# Nanobody side chains on an acidic tetratricopeptide repeat surface

The surface covered by this nanobody belongs to a tetratricopeptide repeat-containing protein from Cytophagales. It is mostly helical, with aspartates and glutamates lying beside a patch of tyrosine, leucine and methionine side chains.

The target sequence is: MSDTTNTRKESLLQYIKEDPQAPFNYYALALEYLKEDKEDDALKYFNILLEQHPDYLPTYYHAAALYTEYNMLEEARHTYEKGVDLAYKQQDFHARRELQNAFQNFLFEHDLE

The starting nanobody sequence is: QLQLVESGGGLVQAGGSMRLSCAASGSIDGKVMGWHRQAPGKQRELVAAIIGGNTIYDDSVKGRFTISRDNTKNTVYLQMNSLKVEDTAVYYCARLRARRGEGDYWGQGTQVTVSS

A model of the two together, with the target as the first chain:
Amino acid sequence: MSDTTNTRKESLLQYIKEDPQAPFNYYALALEYLKEDKEDDALKYFNILLEQHPDYLPTYYHAAALYTEYNMLEEARHTYEKGVDLAYKQQDFHARRELQNAFQNFLFEHDLE
Amino acid sequence: QLQLVESGGGLVQAGGSMRLSCAASGSIDGKVMGWHRQAPGKQRELVAAIIGGNTIYDDSVKGRFTISRDNTKNTVYLQMNSLKVEDTAVYYCARLRARRGEGDYWGQGTQVTVSS
Repeated sequence: MSDTTNTRKESLLQYIKEDPQAPFNYYALALEYLKEDKEDDALKYFNILLEQHPDYLPTYYHAAALYTEYNMLEEARHTYEKGVDLAYKQQDFHARRELQNAFQNFLFEHDLE
Repeated sequence: QLQLVESGGGLVQAGGSMRLSCAASGSIDGKVMGWHRQAPGKQRELVAAIIGGNTIYDDSVKGRFTISRDNTKNTVYLQMNSLKVEDTAVYYCARLRARRGEGDYWGQGTQVTVSS
């Protein structure tokens, strides 16, 4: 388990060095860290995606959820809003619905409007 | 167990500058670190956070405050410029963790008082 997981992370880090403009590698690495409950590392790579690849839609759900786990509620709200808007612009109706549902649950759980 | 100790607070006139330091008892490399503040009668609020090489700021301090870290000294800094009376608060250094307060680590705080 640990050897396979470390090898995948090592490969993704190498892929990032070889192609730093490919958002998938950052996203996949962040997901590997989430599987290991290493939220700090996961958030680092989702933040890179938000800053350097703002049109990479898969980032938004995960980044907003992590901000919420860190009690960074203003940041979570802005991330949900931007994700919903991006999903609309990309005509990704499934992602938009998922993001809208998560956003509404977020607002309800934290008494926000 | 990580311990955090803030320093650098005190009294400053509006428009002035002040630098806060937060010494950690262990490595902060790769950790989400932040500064929070609590003004009298208000809830504690996030001022700034540093996540790897990236930074996040509350809108009220953007352009005036800068968070940074020195991982070799296990120290986080908050440079505060163009200070306003409304910045008066106790400032807390924090190691922020996911999963709802399961061991966020906080310093004891340092008072910053901005006089007009």

Residues are numbered sequentially along each chain, without an antibody numbering scheme. All structures and binding effects described here come from computation rather than experiment.

In the starting design, CDR1 residue V32 rests against target D40 and Y70. In CDR2, I51 meets target L43 and K44, and I56 meets target Y67, while framework residue L46 touches target M72. In CDR3, A98 lies against target E39, E69 and Y70, and R95 and R100 form salt bridges with target D40 and E69, respectively.

Every swap is in the nanobody. Each variant is built from and compared with the reference, meaning the best design so far, and its swaps carry forward only if it becomes the new reference.

## CDR1 and the flanks of CDR2 and CDR3

The variant with N54F and G101R is a better predicted binder than the starting design. In CDR2, N54 only skims target K44, N47, I48 and E51, whereas F54 settles against N47. In CDR3, G101 has no lasting contact, but R101 forms a salt bridge with target E39 and a hydrogen bond to the backbone of target D37. Nearby, R99 gains packing and a main-chain hydrogen bond with target E69, and R100 pairs with target E39, while L46 leaves target M72 and I51 leaves target K44. Added positive charge plausibly suits these carboxylates, although this variant does not separate the swaps. Both enter the reference.

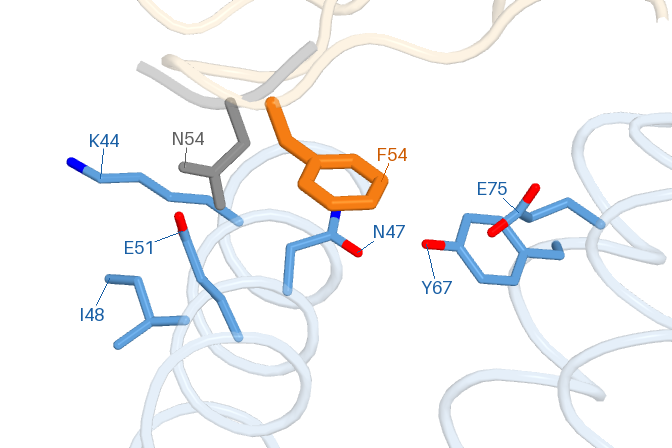
N54F is shown with the old side chain in gray, the new one in orange, and target K44, N47, I48, E51, Y67 and E75 in blue. Only one of the repeated predictions is pictured each time, with dashes for its possible hydrogen bonds; the description keeps to bonds found in a majority of the models.

With K31A and V32A in CDR1, predicted affinity decreases. Position 31 only grazes target D40 as either lysine or alanine. V32 lies against target D40 and Y70, and the shorter A32 keeps only Y70. The cost may come from reduced packing, from removing a positive charge near the aspartate, or from both.

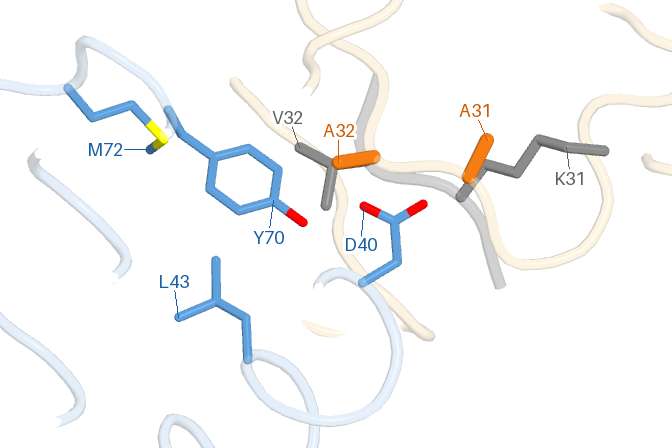
K31A and V32A are shown with target D40, L43, Y70 and M72.

## The CDR3 tip and the base of CDR2

Combining L96G with R99Y gives a far poorer predicted binder. In the reference, L96 lightly touches target D40, Y70 and M72. R99 lies against target E69, hydrogen-bonds to it backbone to backbone, and forms a salt bridge with target E109. The variant cannot be placed reliably on the target, so its contacts are unknown. Tyrosine cannot supply the salt bridge and glycine may loosen the loop, and either could contribute.

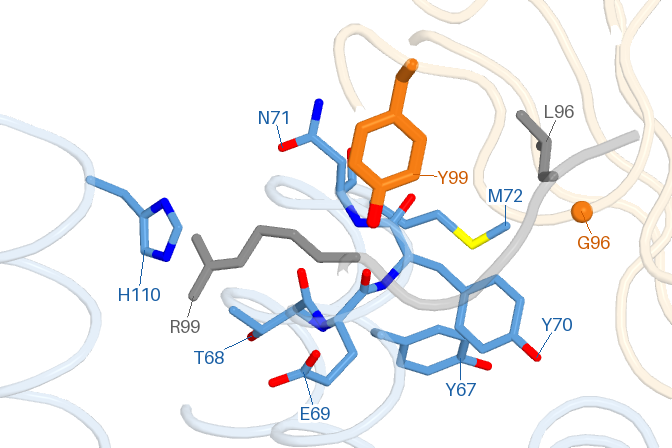
L96G and R99Y are overlaid on the reference pose, near target Y67, E69, Y70, M72 and H110.

The variant with A98I and R99N is predicted to bind far worse. A98 sits against target E39 and Y70, where a branched isoleucine might be crowded, and asparagine lacks the charge and reach that R99 offers target E109. No dependable binding geometry emerges to distinguish these explanations.

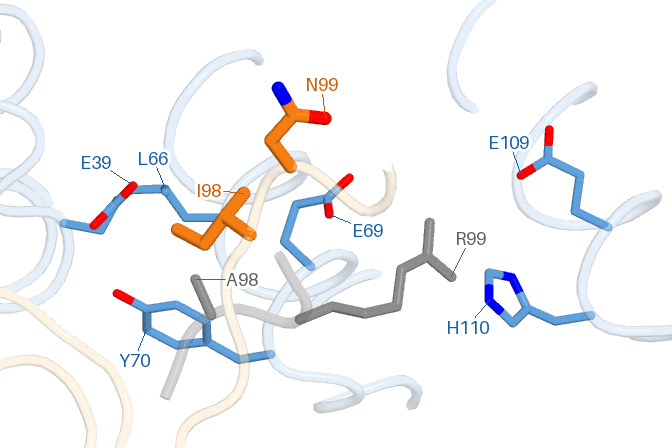
A98I and R99N are shown with target E39, L66, E69, Y70, E109 and H110.

Predicted affinity decreases with A49F, at the base of CDR2. Alanine scarcely reaches target M72, while phenylalanine presses against both Y67 and M72 of the target. Its neighbors change partners, however: I56 loses target Y67 and E75, and I51 exchanges target L43 for K44. The ring appears to make its own contacts at the expense of the rest of CDR2, so a local hydrophobic gain need not help the interface as a whole.

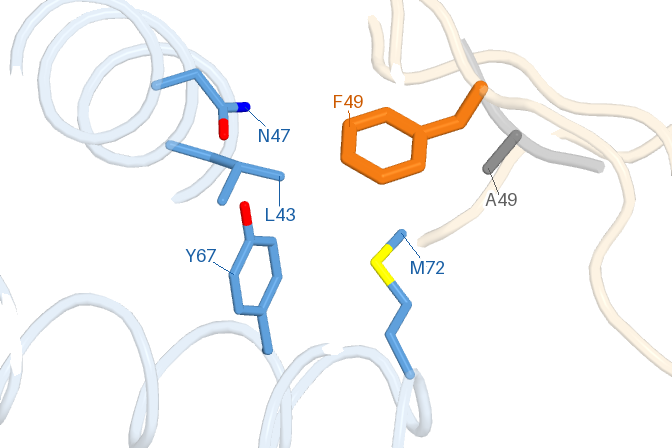
A49F is shown with target L43, N47, Y67 and M72.

The A98P variant is predicted to bind better and becomes the reference. Proline keeps the contacts of alanine with target E39 and Y70 and adds E69, while V32 gains a backbone hydrogen bond to target D40. The compact ring adds a little nonpolar surface and restricts the backbone, which may hold CDR3 in a shape that fits this site.

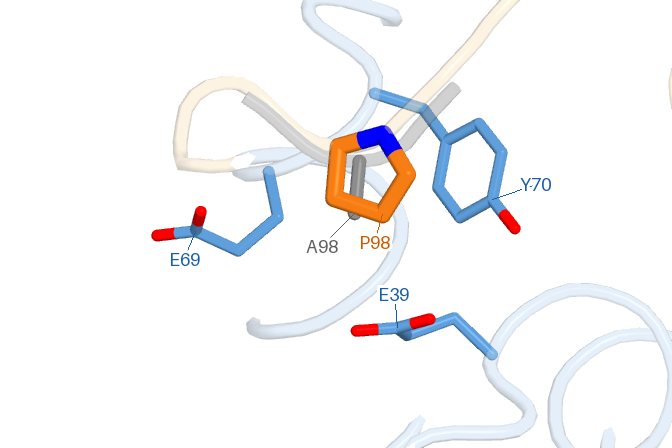
A98P is shown with target E39, E69 and Y70.

## The CDR3 arginines and the surrounding loops

R97W together with R101N produces a large decrease in predicted affinity. R97 has only marginal contact with target E69 and Y70, whereas R101 engages target E39 and the backbone of D37. The variant has no trustworthy modelled position. Loss of positive charge facing an acidic surface is a reasonable explanation, though the bulk of tryptophan could also matter.

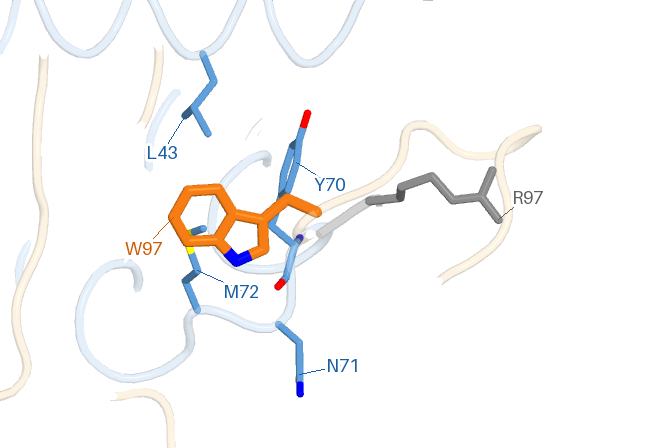
R97W is overlaid on the reference pose, with target L43, Y70, N71 and M72.

The variant carrying R95Y and R101Q is a poorer predicted binder. The salt bridge from R95 to target D40 disappears, as do the links from R101 to target D37 and E39. The nanobody sits differently, with Y95 just brushing target Y61 and Q101 brushing target L34 and K35. This shift suggests that one or both arginines help set its orientation.

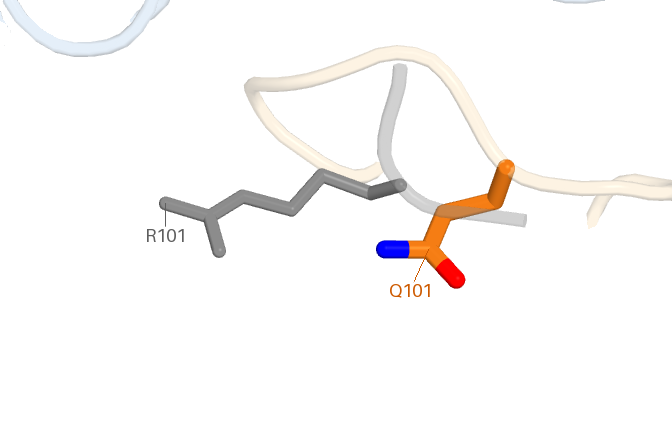
R101Q is shown with the earlier binder laid onto the new pose and no target residue near enough to draw.

With G30F and A49Y, the nanobody is predicted to bind far worse. Both original residues are small and peripheral, with G30 of CDR1 grazing target D40 and A49 grazing target M72. The variant yields no reliable complex. Tyrosine may disturb CDR2 as phenylalanine appears to, and replacing glycine may strain CDR1, but the share of each is unresolved.

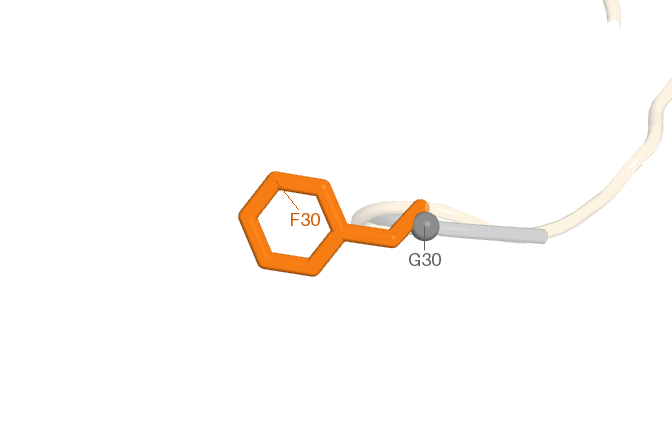
G30F is overlaid on the reference pose, with no target residue within drawing range.

R99T on its own gives a far poorer predicted binder. In the current reference, R99 forms salt bridges with target E69 and E109, in addition to its packing and main-chain hydrogen bond with E69. With threonine, the placement of the nanobody becomes uncertain. A short, neutral, branched side chain cannot span these carboxylates and may also alter the backbone. Loss of R99 could therefore be enough to explain the earlier variants containing R99Y and R99N.

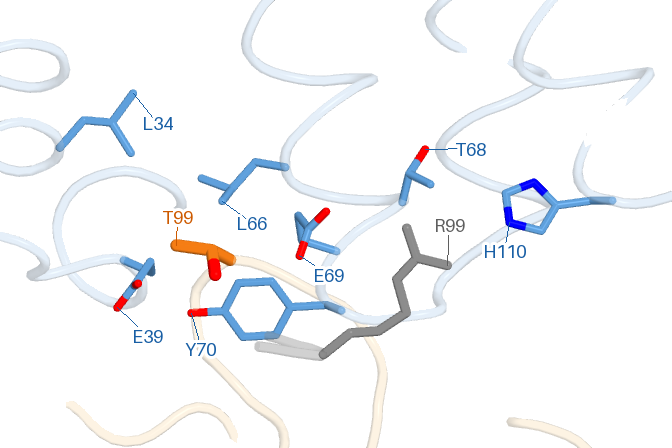
R99T is overlaid on the reference pose, near target E39, L66, T68, E69, Y70 and H110.

Predicted affinity decreases sharply with P98Y. Proline nestles among target E39, E69 and Y70, and the tyrosine variant finds no convincing fit. The site probably has room only for a compact residue, a reading consistent with alanine, proline and the variant containing A98I.

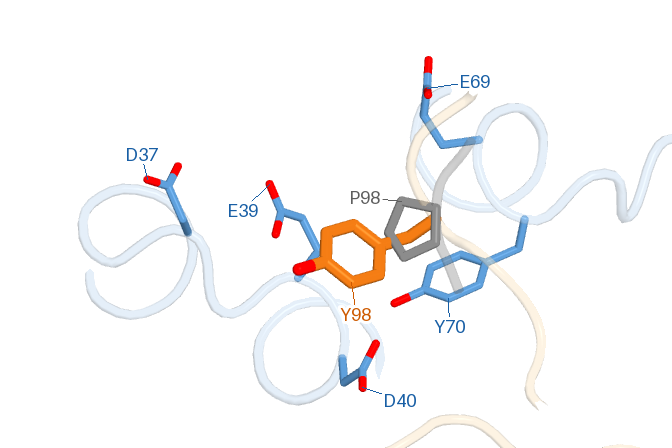
P98Y is shown with target D37, E39, D40, E69 and Y70.

The R101D variant is predicted to bind far worse. Arginine pairs with target E39 and hydrogen-bonds to the backbone of target D37. With aspartate these interactions vanish, and the nanobody adopts another orientation that leaves D101 near the likewise negative target E69. Reversing the charge probably replaces attraction with repulsion.

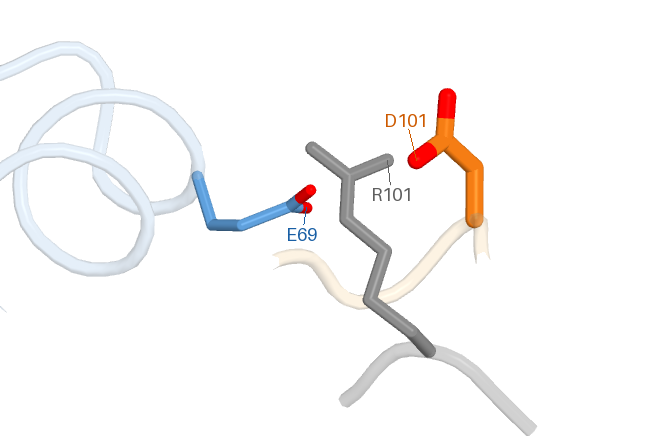
R101D is shown near target E69, with the earlier binder laid onto the new pose.

R95D makes the nanobody a far poorer predicted binder. It places a carboxylate at the position that forms the salt bridge with target D40, and no reliable bound arrangement results. Lost attraction and new repulsion are both likely causes, in keeping with the variant containing R95Y, which also lacks this bridge.

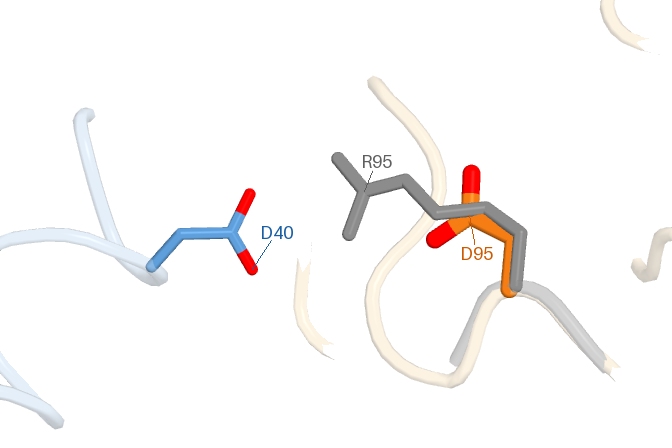
R95D is overlaid on the reference pose beside target D40.

With R100Y, predicted affinity is essentially unchanged, and the reference keeps its arginine. R100 forms salt bridges with target D37 and E39. Tyrosine instead hydrogen-bonds to target E39 and lies against E39 and E69, while R101 picks up a salt bridge with target D37. These replacements seem to offset the lost charge, so a residue that forms salt bridges is not necessarily indispensable.

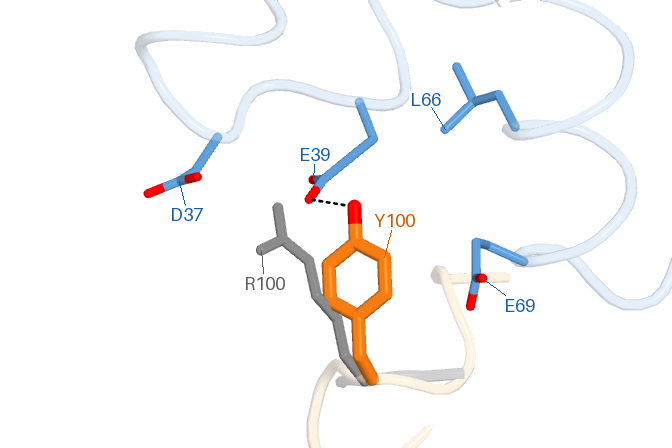
R100Y is shown with target D37, E39, L66 and E69.

## CDR2 and the C-terminal side of CDR3

The variant with G52S and E102G is a far better predicted binder and becomes the reference. In CDR2, G52 has no persistent contact, whereas S52 rests against target K44. Position 102 has no stable target partner before or after. Its neighbor R101, however, trades the hydrogen bond to the backbone of target D37 for a salt bridge with that residue, and now lies against both D37 and E39. Removing a glutamate may reduce repulsion from the acidic surface or free R101 to engage it, but the gain cannot be assigned to either swap alone.

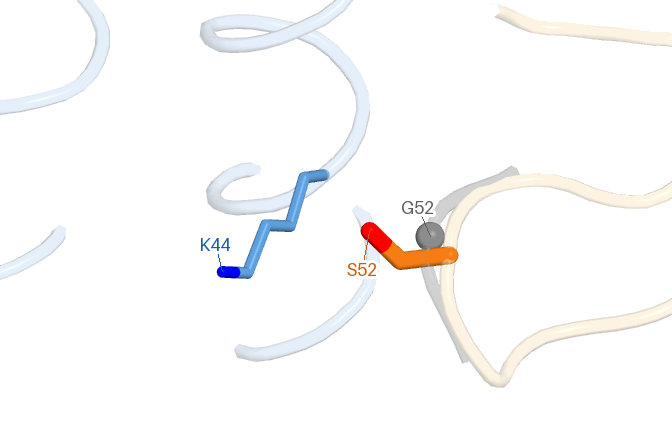
G52S is shown with target K44.

Predicted affinity decreases with R101G, which restores the starting residue. Glycine retains none of the packing or salt bridges that arginine makes with target D37 and E39. Elsewhere, nanobody D58 and D59 come close to target E74, which shares their negative charge. This single swap supports a contribution from the arginine itself, beyond simply avoiding an acid at this position.

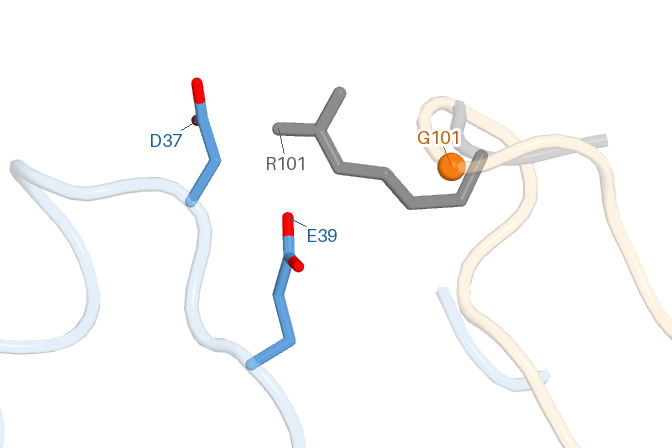
R101G is shown with target D37 and E39.

Pairing A49K with I51L in CDR2 gives a variant predicted to bind far worse. Where alanine hardly meets target M72, lysine lies against it and forms a salt bridge with target E75. L51 keeps the contact of isoleucine with target L43. These apparently favorable contacts do not explain the outcome, although it matches the other variants that enlarge position 49.

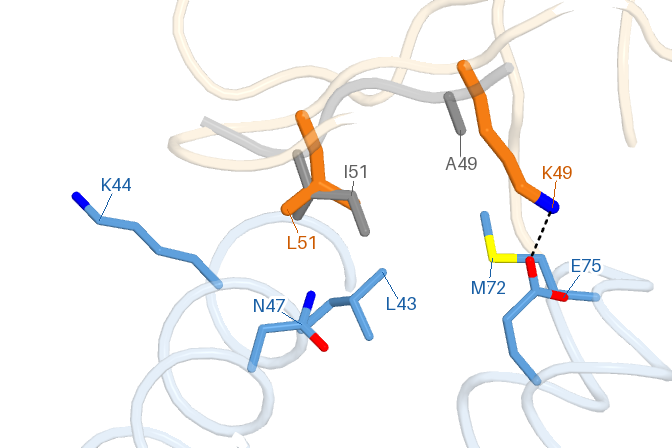
A49K and I51L are shown with target L43, K44, N47, M72 and E75.

## The whole interface

The best design overall carries G52S, N54F, A98P, G101R and E102G. It is predicted to bind far better than the starting nanobody, and its interface is modelled with confidence.

Its sequence is: QLQLVESGGGLVQAGGSMRLSCAASGSIDGKVMGWHRQAPGKQRELVAAIISGFTIYDDSVKGRFTISRDNTKNTVYLQMNSLKVEDTAVYYCARLRPRRRGGDYWGQGTQVTVSS

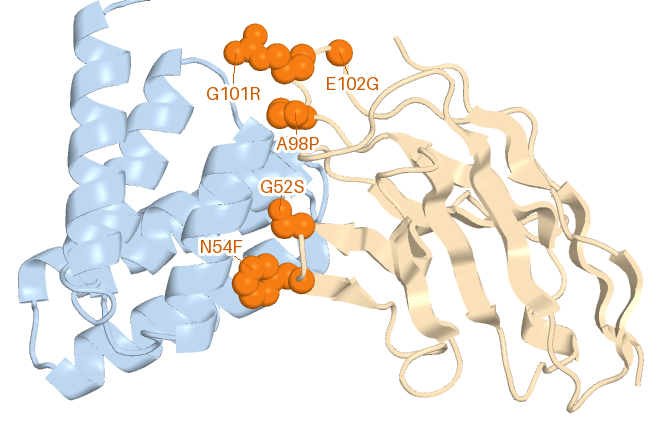
The whole final complex is shown with the target in pale blue, the nanobody in pale orange, and side chains that differ from the start as orange spheres.

The predictions favor a positively charged CDR3 matched to the target's carboxylates: R95 for target D40, R99 for target E69 and E109, and R101 for target D37 and E39. Position 100 accepts either arginine or tyrosine. Position 98 favors a compact residue against target E39, E69 and Y70, with proline the best of those tried.

Around this core, the favored design keeps V32 against target D40 and Y70, I51 against target L43, I56 against target E75 and L96 against target M72. F54 covers target N47, I48 and E51, and S52 meets target K44. The support for K31, V32, S52, F54 and G102 comes only from paired swaps, so their individual value is less certain.

The predictions disfavor removing the arginines at 95, 99 and 101, and especially placing an acid at 95 or 101. They also argue against bulky side chains at 98 and against enlarging A49, even when the larger residue makes new contacts of its own.